Minibinder designs against a Pseudomonas DUF4265 domain-containing protein

Target sequence: MPTTILYSDLENAFFWSSSATRLQAEAFICLATGKTYFRGDDELDELPDDIEDGSRYVLVPGKNDLDLGRALVMRFTYRNAPHLEDRILDIFRRKGAYSRFKDLLLANDLLDSWHEYENQAVREALEEWASENGLAVRHGTLD

Starting binder sequence: SDDDEDARIFEIIFRLYELVAARDGRISLDAGRPKNAYDRLARKHERFRGDDGRISARFLFMVLQDFEDDPDDSEEVRRMKRELRRELRRRR

Predicted starting complex, target first:
């Protein structure tokens, strides 16, 4: 019987892992229990002594590990806003790209579509990743 | 209280936007904060609050996405980003 994890717990671990900067932001799932453990540069959470044992804990991927960063932006653009492609490419050559991308989409009435596209893509990628790692995803009532 | 904590988090977010935009030459810090700042933020990042009425982890992730790491960040900006990541952790 595969270990079960709530989708909301998995998604929160993904958000933590995706908040990674030049500093550490890691999330682990215990394969036996489905419990999550967060490790970071400024937090002093107690972690299991054996947290580095890859047979017991799996590291949760971040957005770039699952192509949910710039790659997702370009997939959305090609499918839903090909007329903005050159502008979006220019935006992602400079700092603050997501902020300017969201501003451009808002001005073109595409921002709600982007949020829905992103949320669906994250859900599909996390469910697939969890299955590949022997975790059964359960959806709670508060998704 | 929960309202006080959320107000503090919003102040960190607005200050972070101001400092980064001023560093990048997009605004003047002399102008003060627009009175529709909350509405603009909500429109940009889906919604502020989860089903429990608190600032959601998803919203904090979307804000942090706007401020991906930059080697030119000051220590003040780095500290504010770290504080938002700590709030993201607390919201699980």
């Amino acid at each position: 019987m595969p270990t079960t994890i709530l989708y909301s717990d998995l998604e929160n671990a993904f958000f933590w892992s995706s908040s990674a900067t030049r500093l550490q932001a890691e999330a682990f799932i215990c394969l036996a229990t489905g419990k999550t453990y967060f490790r970071g540069d400024d937090e002093l959470d107690e972690l299991p002594d054996d947290i580095e044992d890859g047979s017991r804990y799996v590291l949760v991927p971040g957005k770039n590990d699952l192509d949910l960063g710039r790659a997702l932006v370009m997939r959305f653009t090609y499918r839903n806003a090909p007329h903005l492609e050159d502008r979006i490419l220019d935006i992602f050559r400079r700092k603050g790209a997501y902020s300017r991308f969201k501003d451009l989409l808002l001005a073109n009435d595409l921002l709600d579509s982007w949020h829905e596209y992103e949320n669906q893509a994250v859900r599909e990628a996390l469910e697939e990743w969890a299955s590949e790692n022997g975790l059964a995803v359960r959806h709670g009532t508060l998704d | 209280s929960d309202d006080d904590e959320d107000a503090r988090i919003f102040e960190i977010i607005f200050r972070l936007y101001e400092l980064v935009a001023a560093r990048d030459g997009r605004i003047s810090l002399d102008a003060g904060r627009p009175k529709n700042a909350y509405d603009r933020l909500a429109r940009k990042h889906e919604r502020f609050r989860g089903d429990d009425g608190r600032i959601s982890a998803r919203f904090l992730f979307m804000v942090l996405q706007d401020f991906e790491d930059d080697p030119d960040d000051s220590e003040e900006v780095r500290r504010m980003k770290r504080e938002l990541r700590r709030e993201l952790r607390r919201r699980r």

All structures and effects on binding described here came from computational prediction, and none was measured in the laboratory.

Design 1. R43K, D66E and R92K were introduced into the starting binder. R43, in helix 2, had grazed target L106 and L111, while D66, in helix 3, had engaged target S99 and K102. The terminal R92 had rested against target N12 and F38 and formed a salt bridge with target D45. Basically, these substitutions pushed predicted binding downward. K43 lay against target L106 and E66 kept similar contacts, but K92 lost target F38 and D45, a possible cause of the decline.

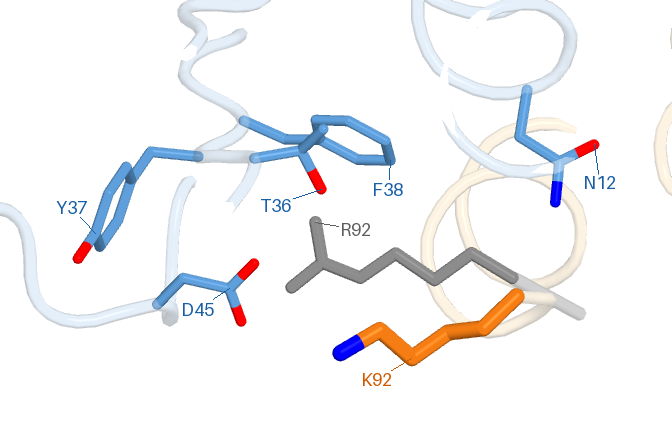
R92K near target N12, F38 and D45, with the old side chain gray, the new one orange and target residues blue. Each close-up shows one of several predicted models, with close polar atoms joined by dashes; some don't hold up in repeat predictions, and the text doesn't count them.

Design 2. The starting binder received E46D, R58M and R89E. Loop residue E46 had contacted target H115 and N119, and R58, in helix 3, target E11 and F15. R89, in helix 4, had lain against target W16 and F38 and paired with target D45. As far as predicted binding went, the combination was highly detrimental. No reliable complex emerged. Removing positive charges that faced target carboxylates, and making one negative, plausibly contributed.

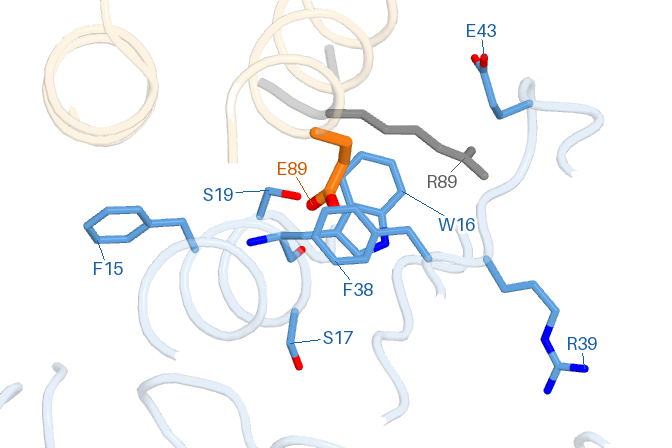
R89E near target W16, F38 and E43, with the variant overlaid on the earlier pose.

Design 3. D51S changed a loop residue with no lasting target contact, and L88E changed a helix 4 leucine nestled against target F15 and W16. Bottom line: much poorer predicted binding. The binder could not be placed with confidence. Putting a charge against aromatic rings was the likelier problem, although L88E was not tested alone.

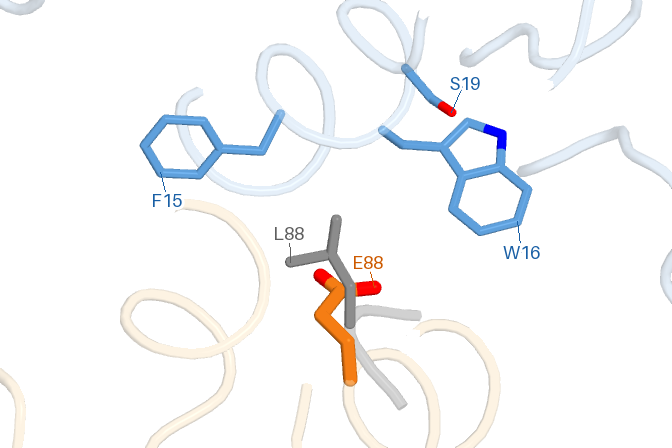
L88E beside target F15, W16 and S19.

Design 4. R23E, F61Y and M62L were combined. R23, in helix 1, had stayed clear of the target. In helix 3, F61 had rested on target F15 and S18, while M62 had touched target H115 and hydrogen-bonded through its backbone to target K102. In this variant, predicted recognition of the target improved over the starting binder, making it the current lead. E23 remained out of contact, Y61 kept the same partners, and L62 kept only the backbone bond. The contacts did not explain the gain.

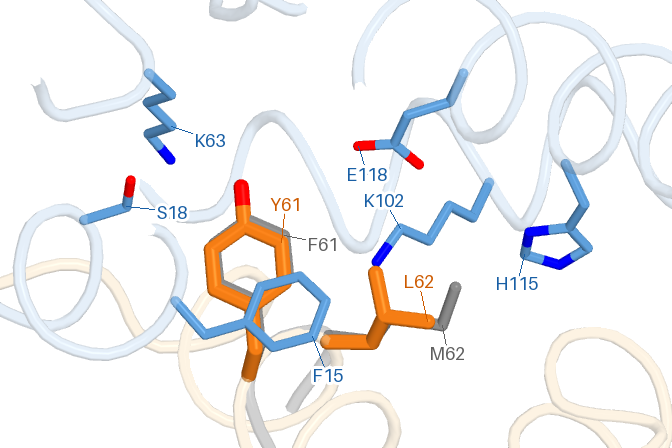
F61Y and M62L among target F15, S18, K102 and H115.

Design 5. The current lead received R58Y, Q65V and R92Q. R58 had lain against target F15, and R92 had brushed target N12 and F38. Q65, in helix 3, had touched target Y98 and hydrogen-bonded to target K102 and E118. Following these substitutions, the complex showed severely impaired predicted binding. Its geometry was too uncertain to read. Valine cannot make side-chain hydrogen bonds and favors helices less, but losing either arginine may also have mattered.

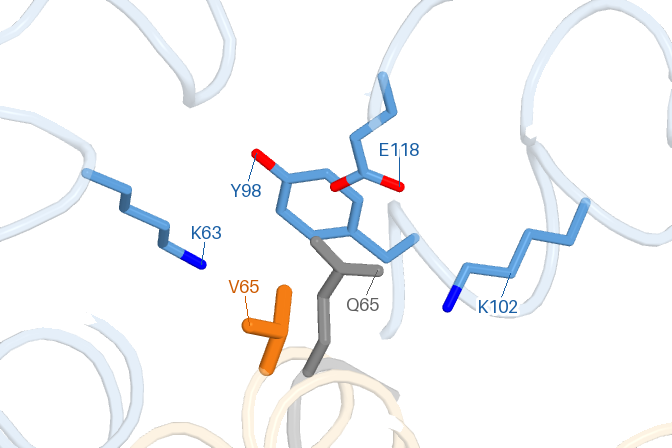
Q65V near target Y98, K102 and E118, with the variant overlaid on the earlier pose.

Design 6. R40N and R43S altered helix 2, where R40 had no persistent contact and R43 had leaned on target L106. A57L enlarged a helix 3 residue that had skimmed target N12 and F15. Basically, this set pushed predicted binding sharply downward. N40 stayed out of contact, S43 only grazed the target, and L57 pressed against target N12. Crowding at 57 or lost packing at 43 could have been responsible.

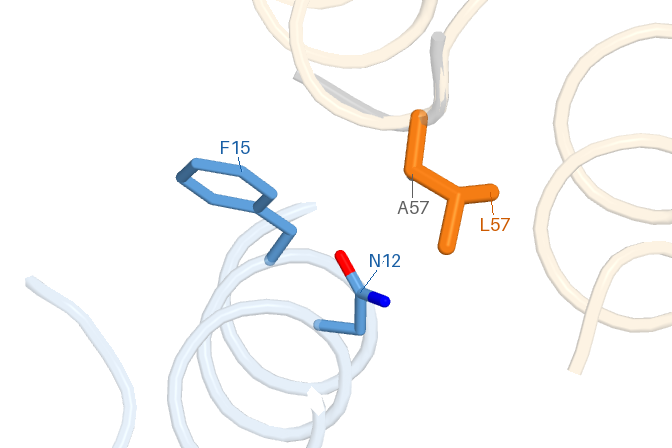
A57L next to target N12 and F15.

Design 7. The substitutions were R40H, E68Q and R89Y. R40 had lacked a regular partner, loop residue E68 had engaged target K63 and Y98, and R89 had contacted target W16, F38 and D45. As far as predicted binding went, the set was roughly neutral, and the current lead stayed. H40 brushed target D103 and L106, and Q68 kept target Y98 without the salt bridge. Y89 covered target W16, F38 and L44 and hydrogen-bonded to target D45, apparently replacing much of what arginine had provided.

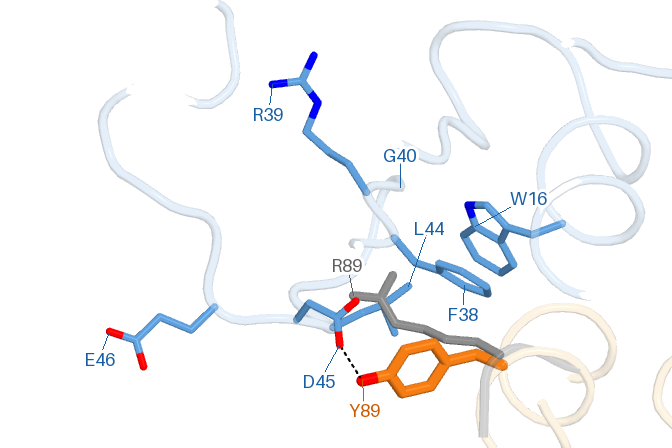
R89Y among target W16, F38, L44 and D45.

Design 8. K44Q was combined with R49F and D51Q. K44, in helix 2, had touched target K102 and made a backbone hydrogen bond to target H115; loop residues R49 and D51 had no stable partners. Bottom line: predicted binding was essentially unaffected, so the current lead was retained. Q44 hydrogen-bonded to target H115, while F49 and Q51 remained unengaged. Binder R40 gained target K102 and L111, and binder R47 paired with target E116, possibly compensating for the lysine.

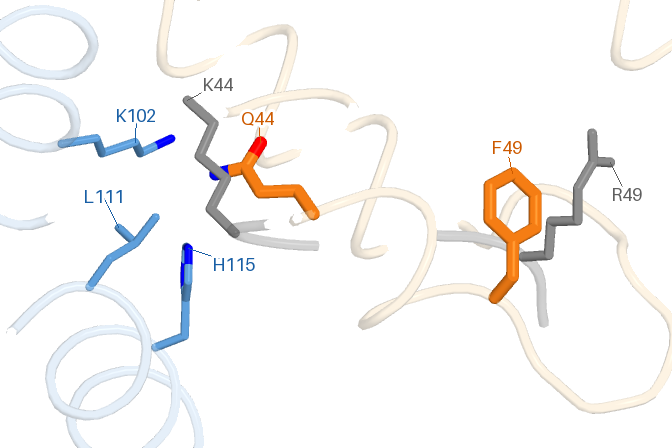
K44Q and R49F, shown with target K102, L111 and H115.

Design 9. R40Q, R58K and L88Y came next. R40 had been unengaged, R58 had rested on target F15, and L88 on target F15 and W16. In this variant, predicted recognition was far poorer than in the current lead. Q40 made no regular contact, and K58 reached target E11, F15 and N119. Y88 kept target W16 and hydrogen-bonded to the backbone of target N12, but lost target F15. Tyrosine may have fitted the aromatic patch poorly, though the lysine could not be ruled out.

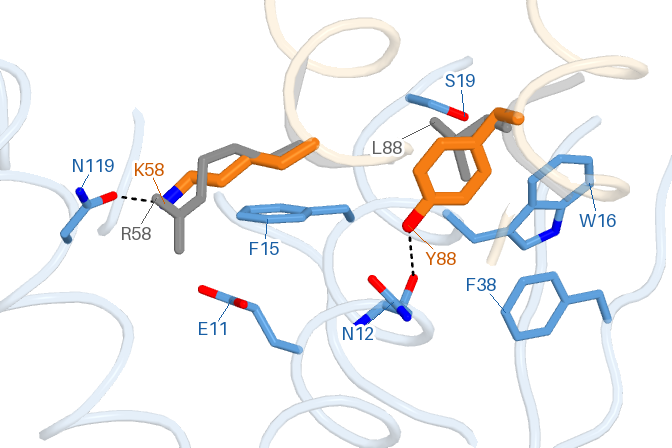
L88Y and R58K around target E11, N12, F15, W16 and N119.

Design 10. D51P replaced the unengaged loop aspartate, and L62R replaced a leucine whose only contact had been its backbone bond to target K102. Following these substitutions, the complex showed improved predicted binding, and this design became the current lead. R62 kept that bond, lay along target H115, formed a salt bridge with target E118 and hydrogen-bonded to target N119. P51 touched target L142, and binder R26 and I27 settled against target K95, G96 and S99. Arginine's reach and charge probably suited this polar surface, and proline may have stiffened the loop.

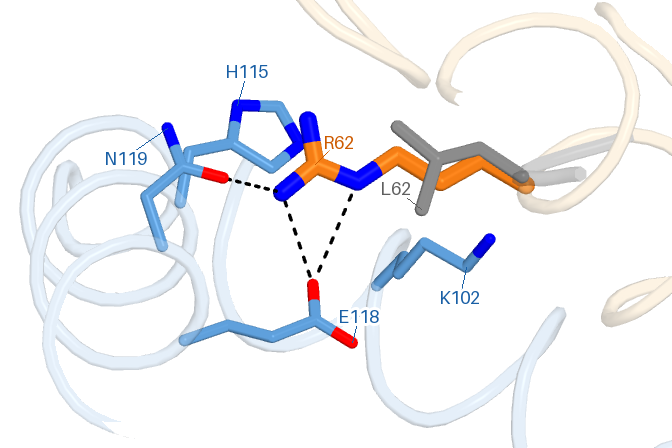
L62R with target K102, H115, E118 and N119.

Design 11. The new lead received K44R, E68H and D72E. K44 had contacted target S99, K102, D103 and H115, while loop residues E68 and D72 had formed salt bridges with target K63 and K95, respectively. Basically, the substitutions pushed predicted binding downward. R44 preserved most of the lysine's contacts, but H68 only skimmed the surface and E72 lost its partner. The missing loop salt bridges offered the simplest explanation.

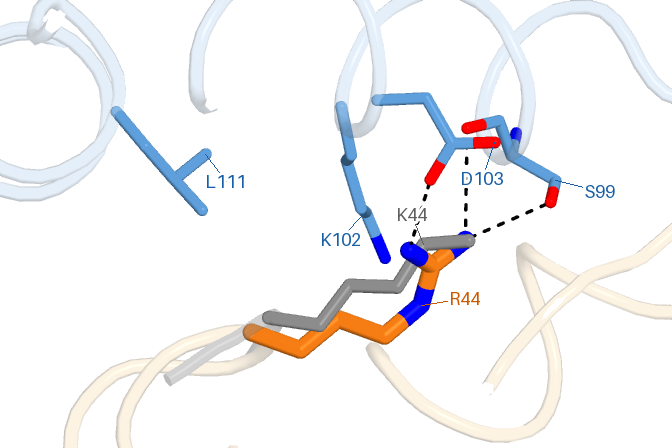
K44R beside target S99, K102 and D103.

Design 12. A57L, R58N and R89A were made together. A57 had touched target N12, and R58 target E11 and F15. R89 had spanned target W16, F38, G40 and D45. As far as predicted binding went, the combination was strongly detrimental. L57 still met target N12, but N58 disengaged and A89 retained only target W16. The short replacements probably cost both aromatic packing and charge pairing.

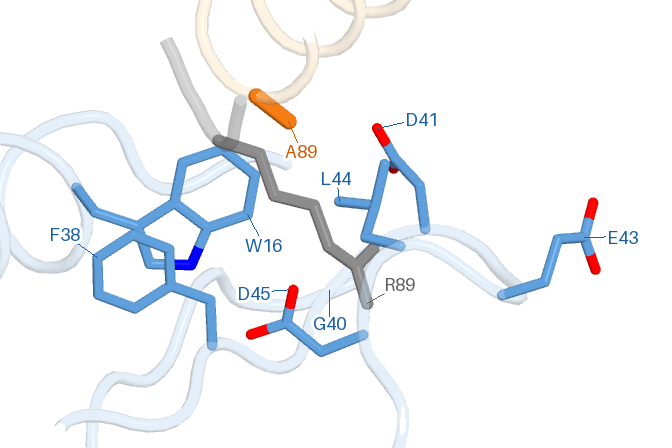
R89A near target W16, F38, G40 and D45.

Design 13. R58A, D66N and D72H each replaced a charged residue. R58 had paired with target E11 and rested on target F15, D66 had engaged target S99 and K102, and D72 had paired with target K95. Bottom line: much poorer predicted binding. No dependable arrangement was found, plausibly because salt bridges were removed at separate sites simultaneously.

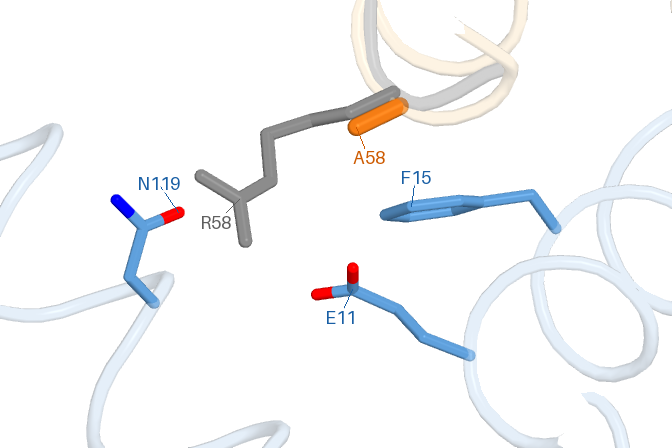
R58A near target E11, F15 and N119, with the variant overlaid on the earlier pose.

Design 14. K44Q was joined by Y61I and L64F in helix 3. K44 had contacted target S99, K102, D103 and H115, Y61 had touched target F15 and S18 and hydrogen-bonded to target K63, and L64 had grazed target S19. In this variant, predicted recognition fell far below that of the current lead. Q44 kept only target H115, I61 only target F15, and F64 leaned on target S19. Since K44Q had been tolerated in design 8, albeit in another background, the helix 3 substitutions were the stronger suspects.

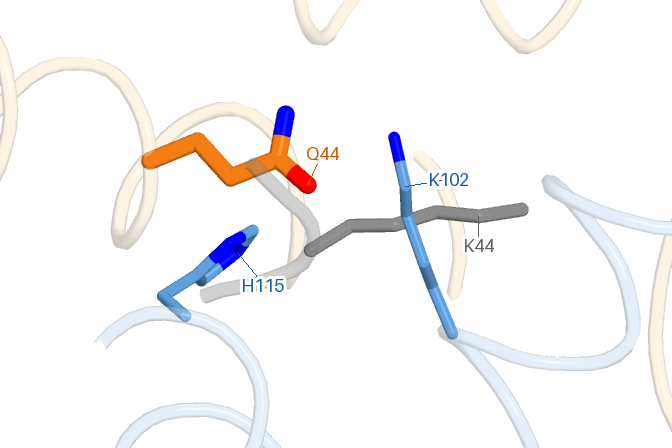
K44Q near target K102 and H115, with the old binder overlaid on the new pose.

Design 15. G50K changed a loop glycine without target contacts, and R62L replaced the arginine that had engaged target K102, H115, E118 and N119. Following these substitutions, the complex showed greatly impaired predicted binding. K50 found no partner, L62 lost target E118 and N119, and binder R26 and I27 lost their contacts. This supported a role for R62, although replacing the flexible glycine next to P51 may also have strained the loop.

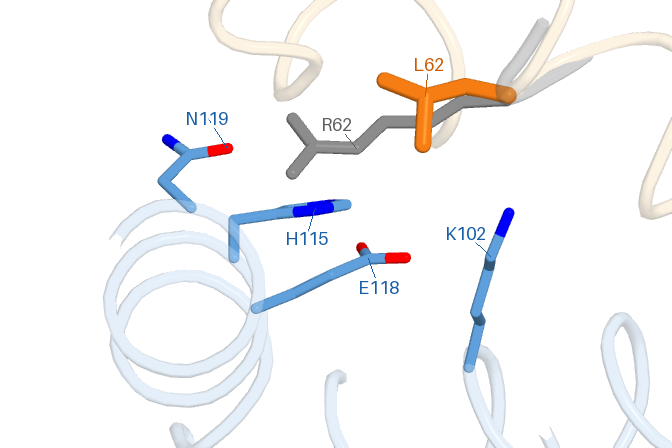
R62L with target K102, H115, E118 and N119.

Design 16. D24M, E68K and R89Y were combined. Loop residue D24 had paired with target K95, E68 had engaged target K63 and Y98, and R89 had spanned target W16, F38, G40 and D45. Basically, this set pushed predicted binding downward. M24 touched target K95 without a salt bridge, and K68 merely brushed target T21. Y89 sat much as in design 7, where it had been tolerated, so losing acidic partners for the target lysines seemed the likelier cause.

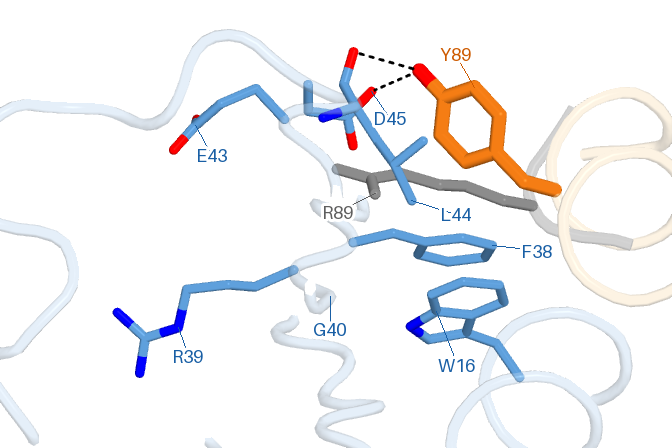
R89Y among target W16, F38, L44 and D45.

Design 10 was the best overall, with a confidently modelled interface and far better predicted binding than the starting binder. It carried R23E, D51P, F61Y and M62R, the last by way of leucine.

Final binder sequence: SDDDEDARIFEIIFRLYELVAAEDGRISLDAGRPKNAYDRLARKHERFRGPDGRISARFLYRVLQDFEDDPDDSEEVRRMKRELRRELRRRR

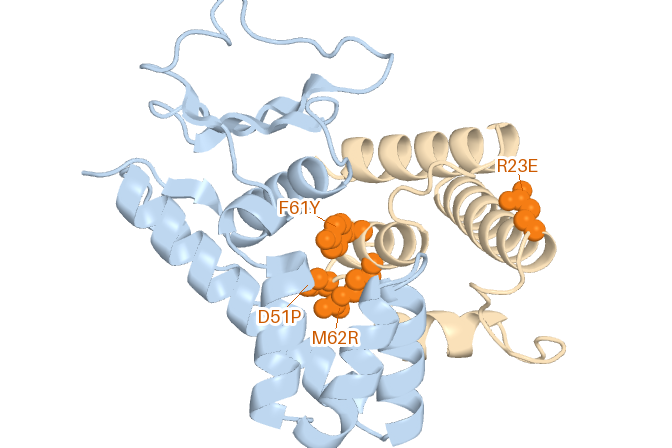
The final complex, with the target pale blue, the binder pale orange and side chains that differ from the start as orange spheres.

Because substitutions always came in groups, preferences at single positions remain inferences. Around target F15 and W16, the predictions favored a small residue at binder position 57, arginine at 58, an aromatic ring at 61 and leucine at 88. Every design that replaced R58 or L88, or enlarged A57, had far poorer predicted binding. Binder position 89 appeared to need a long or aromatic side chain that could cover target W16 and F38 and bond to target D45, as arginine and tyrosine did.

On the polar surface, the predictions favored binder R62 facing target H115, E118 and N119, with the neighboring loop keeping G50 and P51. Binder Q65 and D66 supplied partners for target K102, and acidic residues at binder positions 24, 68 and 72 complemented target K95 and K63. Glutamine was tolerated at 44 and at 68 in one design each. The changes to avoid, on these predictions, were an acid at 88 or 89, shortening the interface arginines, and removing several salt bridges at once.